The binder covers a largely hydrophobic helical face of a Paenibacillus histidine kinase, along with a neighbouring loop that carries both charged and aromatic side chains. The binder itself is a two-helix minibinder of 63 residues.

Target sequence: MRYYTSIIYEKSKNLDRLVNELFEYVRTKNPKLTLHKEKINMTRLLQQLAAQYIPELKANRMEARLSLPGREVWLYADAEKLVRVYENIINNALRYGADGKWLDIRLQEDEKGICIEIKNYGKPIPKHSLPYVFERFYRADEARTEEGSGLGLAIAKNIVELHQGEIWVKSDESGTAFFTLFERENIDER

Starting design: NYEKLLKELYKIAVQLSKYKNEIKEYYRQGKYEKALEVYNKFEKLYKKALEVIRKIEEEEKKN

Backbone model:
Amino acid sequence: MRYYTSIIYEKSKNLDRLVNELFEYVRTKNPKLTLHKEKINMTRLLQQLAAQYIPELKANRMEARLSLPGREVWLYADAEKLVRVYENIINNALRYGADGKWLDIRLQEDEKGICIEIKNYGKPIPKHSLPYVFERFYRADEARTEEGSGLGLAIAKNIVELHQGEIWVKSDESGTAFFTLFERENIDER
Amino acid sequence: NYEKLLKELYKIAVQLSKYKNEIKEYYRQGKYEKALEVYNKFEKLYKKALEVIRKIEEEEKKN
């Protein structure tokens, strides 16, 4: 009894997440999906998100460091979907970056747009895996079948591209940084 | 084609949700051996879903 109970309990913890991520992937590929864009305070969103992760970061012996501009940065986007993007990126950093202490979150606005960088200092992503980090669902199950699906980054990419943005990663011995870039829209009376 | 693959993935997701519900129900009933049997079916089908996703991503690169 305890043997089967322990095995099934551990295996079943992820079932809801795996199924939900699969439906989310399908939904984000649906051409009928409409974004509910609004003017959002990106500075405040990142602050709130970092605060929400404090317990989980502490449990992994990590600490967030925010680098935000002196002014609040605004973006025309779907708030719920953007939260989902950064949740997926941060969850990735918690799983693969726990050997490093820091989770750096940087927000920058310039002529090219609004860029968010999330960097961890754990083991770098192997160079042969870098081209596939947003496409590695086929191989993500080899090492972590019980804890992760590998779909989180694919979902984040789908959402960013629905916003006409870009997402990419840089990883080497100095850390792993995920970037999202959104164009600066005229936040006038539109 | 892309649309056919997406429909296939959706059908797989629906079946996985059914397996999930079966696993939880067997677990609630204390039928842990049966729950594990359904979990093995779930895992096999989930791997197929990942293969379909890979094909979807490949189709997107063609356009």

Every structure and binding effect described here is a computed prediction, not a measurement.

At the start, binder L9, Y10, A13, Y39 and F42 lie along a nonpolar strip running from target L15 to V26. Binder K20 and K24 pair with target D16, while the end of helix 2 reaches target K29 and the loop around E135.

## Mutant 1: L50M

Binder L50, on helix 2, rests against target F137. With methionine there, predicted affinity is about the same, and the starting design remains the working design. M50 only grazes target L22 and F137, so its more flexible chain seems to add little.

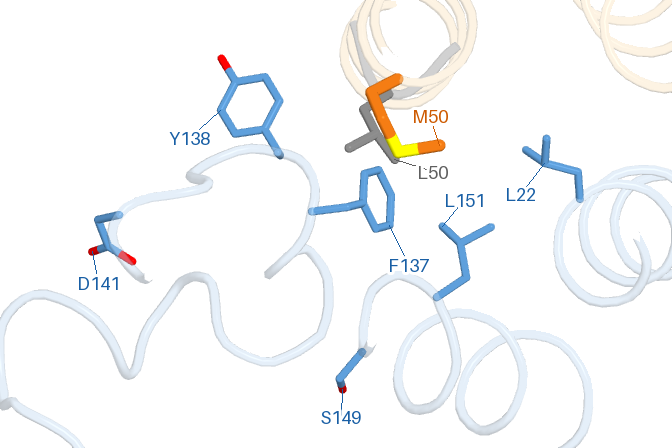
L50M near target L22, F137 and L151, with the old side chain gray, the new one orange and target residues blue. Each close-up shows one of several predicted models, with close polar atoms joined by dashes; the discussion ignores those that don't recur across predictions.

## Mutant 2: V14A, E33M, A49M

Binder V14 contacts target F23, E33 brushes target Y4, and A49 sits against target L22. Together the edits bring a large predicted loss and are dropped. The model cannot place this mutant reliably. Methionine may crowd a space suited to alanine, or A14 may leave target F23 less covered, but neither edit is tested alone.

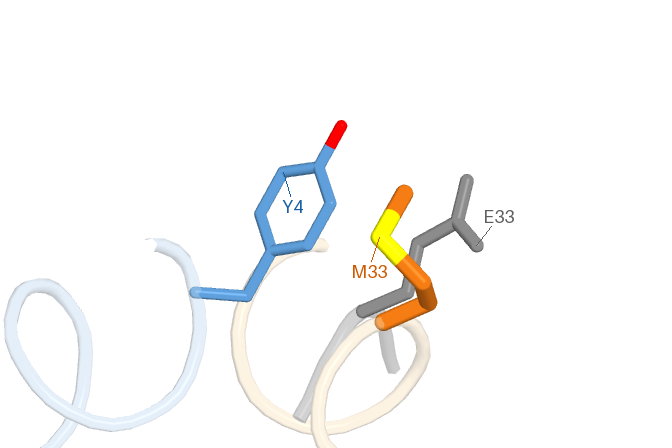
E33M beside target Y4.

## Mutant 3: E57Q

Near the end of helix 2, binder E57 hydrogen-bonds to target Y25, pairs with K29 and touches F137, but also lies close to the target's acidic E135. The edit is predicted to strengthen binding and enters the working design. Q57 trades those contacts for a position against target E135 and a hydrogen bond to the R136 backbone. The neutral amide probably relieves charge repulsion while offering the loop a hydrogen-bond donor.

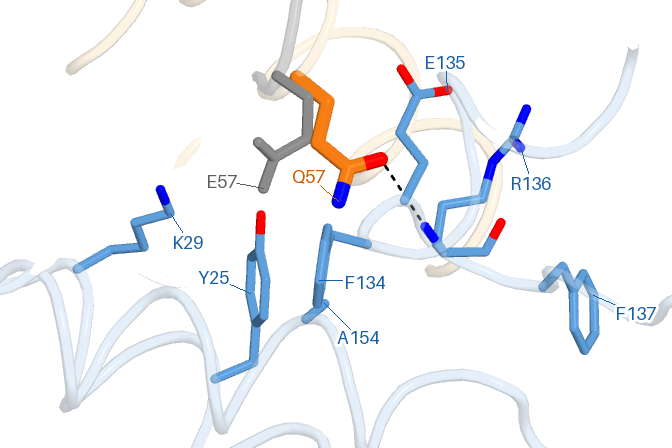
E57Q among target Y25, K29, E135 and R136.

## Mutant 4: L50M

With Q57 in place, binder L50 touches target F137 and L151 and makes a backbone hydrogen bond to target R136. Methionine leaves predicted binding essentially unchanged and is not kept. Of those partners, M50 retains only L151. Binder L9 and A13 regain contact with target L22 while other contacts lapse, so the changes may cancel.

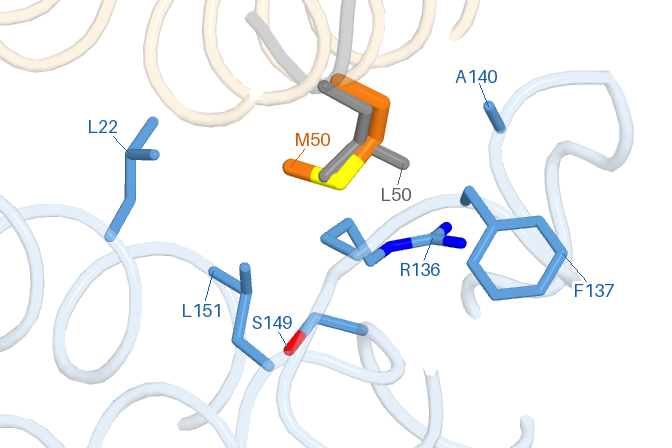
L50M with target R136, F137 and L151.

## Mutant 5: L6H, V14P, L50I

On helix 1, binder L6 meets target K29 and V14 meets target F23, while on helix 2, L50 lies against target F137 and L151. By the model, this mutant is far less likely to bind, and it is set aside. No dependable structure emerges. Proline is a natural suspect because it interrupts a helix's backbone hydrogen bonds, though the other edits may contribute.

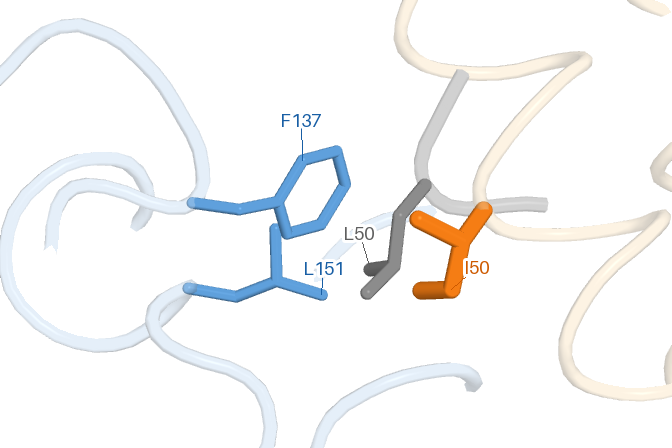
L50I beside target F137 and L151.

## Mutant 6: I12L, R54G, K61R

Binder I12 has no consistent target contact, R54 lies against the similarly charged target R136, and K61 forms a salt bridge with target E135. Predicted affinity rises, and all three edits are carried forward. L12 still lacks a steady partner, R61 keeps the bridge, and G54 only skims target R136 and Y138. Relief of repulsion between the arginines is plausible, but the gain cannot be assigned to one edit.

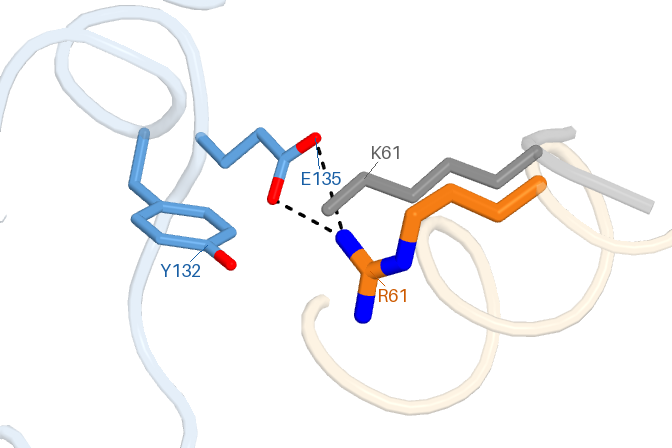
K61R with target Y132 and E135.

## Mutant 7: Y2N, L36E, E60D

Binder Y2 grazes target K29, L36 nestles against target Y4, I8 and K11, and E60 pairs with target K29. The result is a predicted gain, and this mutant becomes the working design. N2 has no lasting contact, E36 hydrogen-bonds to target Y4, and D60 preserves the salt bridge. These contacts do not readily explain the gain, since some nonpolar packing is lost.

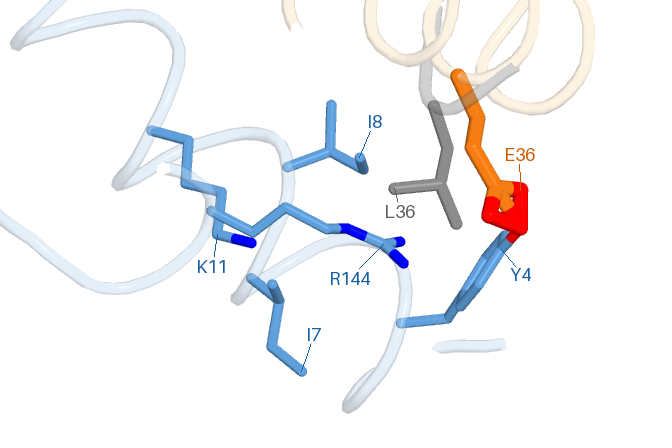
L36E among target Y4, I8 and K11.

## Mutant 8: L16A, K24D, L50I

Binder L16 lightly touches target V19 and L22, K24 pairs with target D16, and L50 now rests on target Y138. Predicted affinity holds about level, so the working design stands. A16 keeps the light contacts, D24 hydrogen-bonds to target S12, and I50 meets target L151 and R136, with a backbone hydrogen bond to the latter. New contacts, including a salt bridge from binder E36 to target K11, may offset the lost bridge to D16.

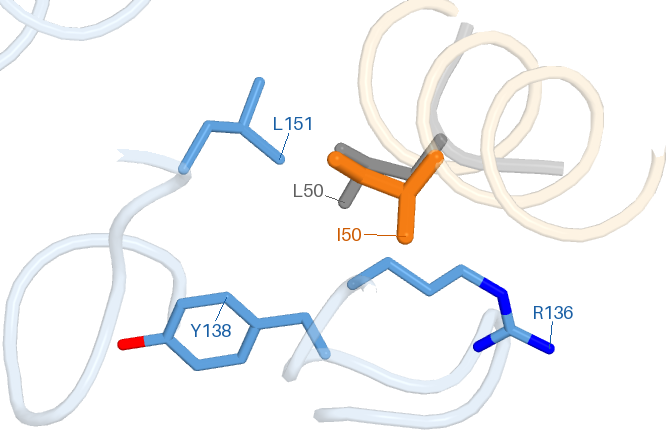
L50I with target R136, Y138 and L151.

## Mutant 9: Y10M, A35I, E43D

Binder Y10 covers target F23 and V26, A35 just reaches target I8, and E43 has no regular partner. The combination is predicted to weaken binding sharply and is discarded. Its placement is too uncertain to read contacts from. Loss of the aromatic ring could matter, as could the poorer helix-forming tendency of isoleucine and aspartate relative to the residues they replace.

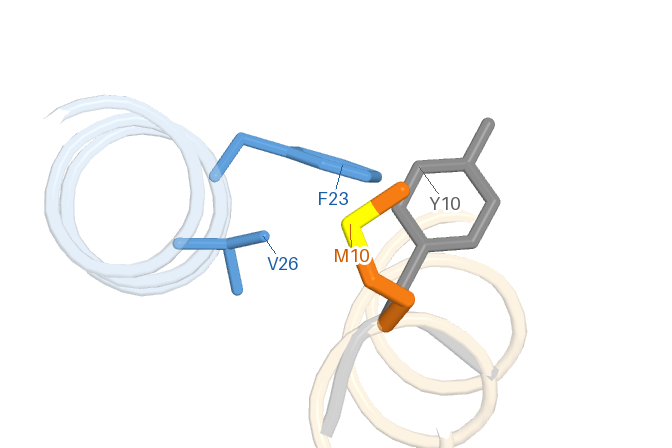
Y10M, overlaid on the working design's pose, with target F23 and V26.

## Mutant 10: Y39E

Binder Y39, on helix 2, lies against target K11 and L15. This single edit is predicted to destabilize the complex greatly, so tyrosine stays. The model finds no convincing arrangement for the mutant. Although glutamate could in principle pair with target K11, the site probably needs a broad ring to cover L15 and the lysine's hydrocarbon stem.

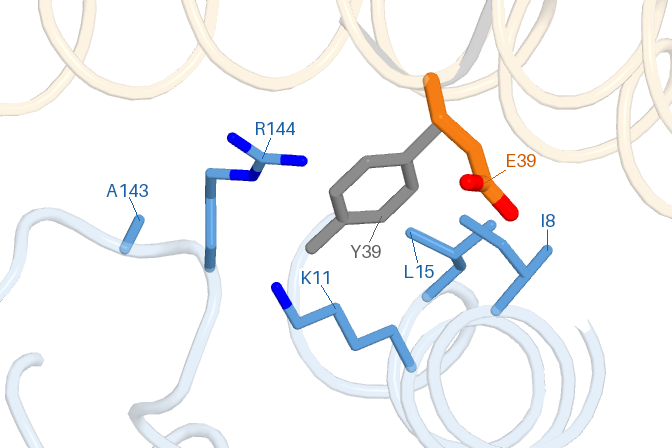
Y39E, overlaid on the working design's pose, with target I8, K11 and L15.

## Mutant 11: L9F, L50I, R61E

Binder L9 contacts target Y25 and V26, L50 touches target Y138, and R61 pairs with target E135. Predicted affinity falls steeply, and none of the edits is kept. The new contacts are uncertain. Charge reversal beside target E135 and crowding by phenylalanine are likelier causes than L50I, which is tolerated in mutant 8.

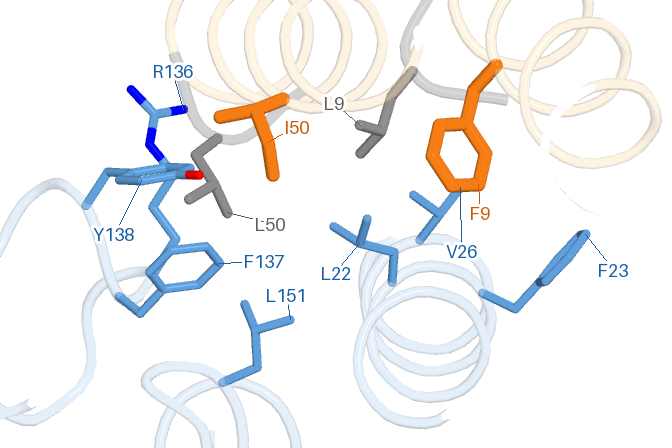
L9F and L50I with target L22, V26, Y138 and L151.

## Mutant 12: E43Q

Binder E43, midway along helix 2, makes no persistent contact with the target. Predicted binding is much the same with glutamine, and the working design keeps glutamate. Q43 also finds no steady partner, which suggests that the charge here matters little.

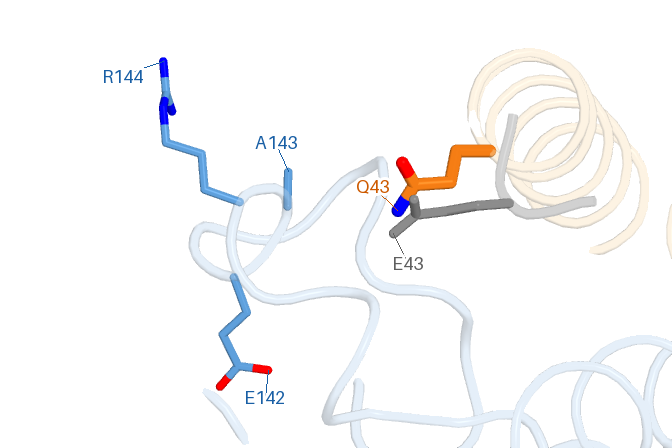
E43Q near target E142, A143 and R144.

## Mutant 13: E36L

This edit restores the original leucine in place of binder E36, which hydrogen-bonds to target Y4. There is no clear predicted gain or loss, so E36 stays. L36 lies against target Y4 and I8, and that packing appears to serve as well as the hydrogen bond. The gain in mutant 7 may therefore owe more to Y2N, E60D or both.

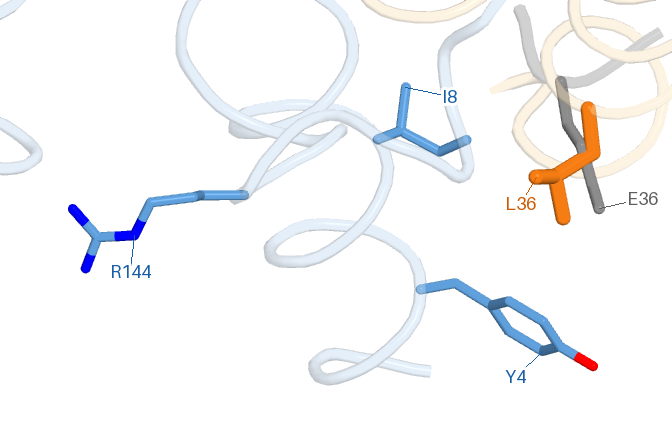
E36L with target Y4, I8 and R144.

## Mutant 14: Y32F, E43D, L50Y

Along helix 2, binder Y32 touches target T5, E43 has no steady partner, and L50 meets target Y138. The model makes this mutant much less likely to bind, and the working design is unchanged. No reliable geometry is available to explain why. Tyrosine may be too bulky at position 50. E43D also recurs from mutant 9 and could weaken the helix, but it is never tested alone.

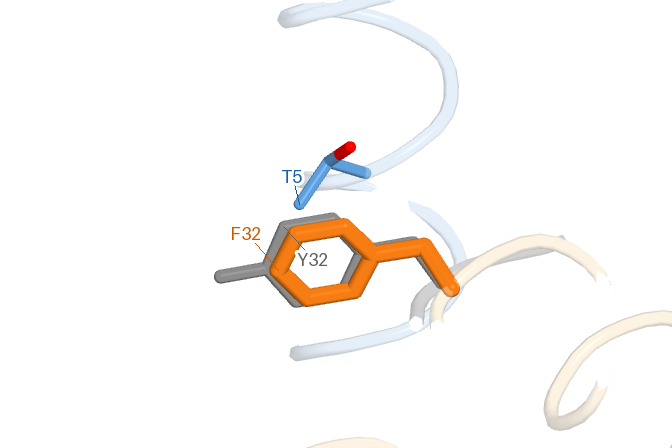
Y32F, overlaid on the working design's pose, beside target T5.

## Mutant 15: K24H, Q57R, R61K

Binder K24 and R61 form salt bridges with target D16 and E135 respectively, while Q57 touches target E135 and bonds to the R136 backbone. The edits are predicted to weaken binding and are not adopted. H24 and K61 make only glancing contacts, and R57 shifts its hydrogen bond to the backbone of target E135. Losing both bridges is a likely cause, though the edits' effects cannot be separated.

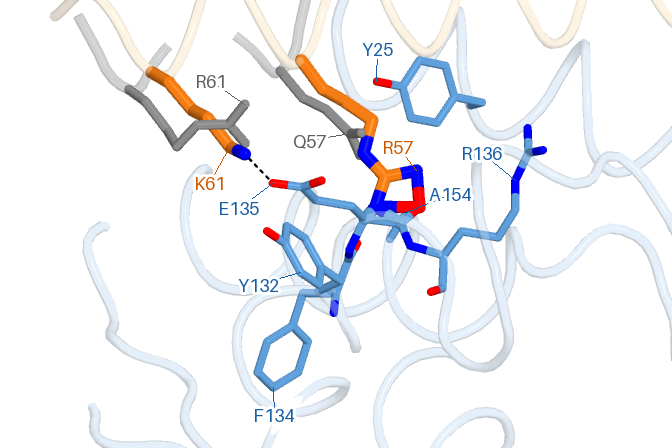
Q57R and R61K with target Y132, E135 and R136.

## The final design

The best design is mutant 7, which carries Y2N, I12L, L36E, R54G, E57Q, E60D and K61R. It shows a large predicted gain over the start, and its interface is modelled with confidence.

Final sequence: NNEKLLKELYKLAVQLSKYKNEIKEYYRQGKYEKAEEVYNKFEKLYKKALEVIGKIQEEDRKN

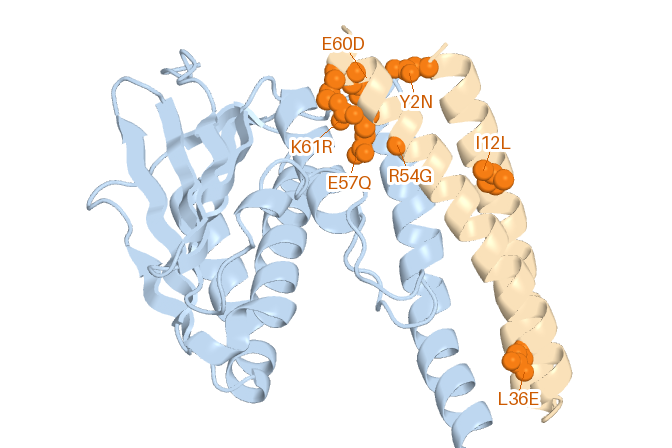
The whole final complex, with the target pale blue, the binder pale orange and side chains that differ from the start as orange spheres.

## What this target wants

The predictions favor aromatic and aliphatic cover for the target's helical strip. The clearest evidence is for binder Y39, over target K11 and L15. Binder L9, Y10, A13, V14, F42, Y46 and A49 extend that cover toward target V26, though their individual contributions are untested.

Around the strip, they favor complementary charges: binder K20 and K24 at target D16, an acid at position 60 for target K29, and a base at position 61 for target E135. At binder position 57, neutral glutamine bonding to the loop backbone gives the only predicted gain traced to a single edit. Position 36 accepts leucine or glutamate, and position 50 tolerates medium-sized nonpolar side chains.

The predictions argue against glutamate at binder positions 39 and 57. On weaker evidence from combined edits, they also discourage proline within helix 1, larger side chains at positions 9, 49 and 50, aspartate at 43, and like charges facing target E135 or R136.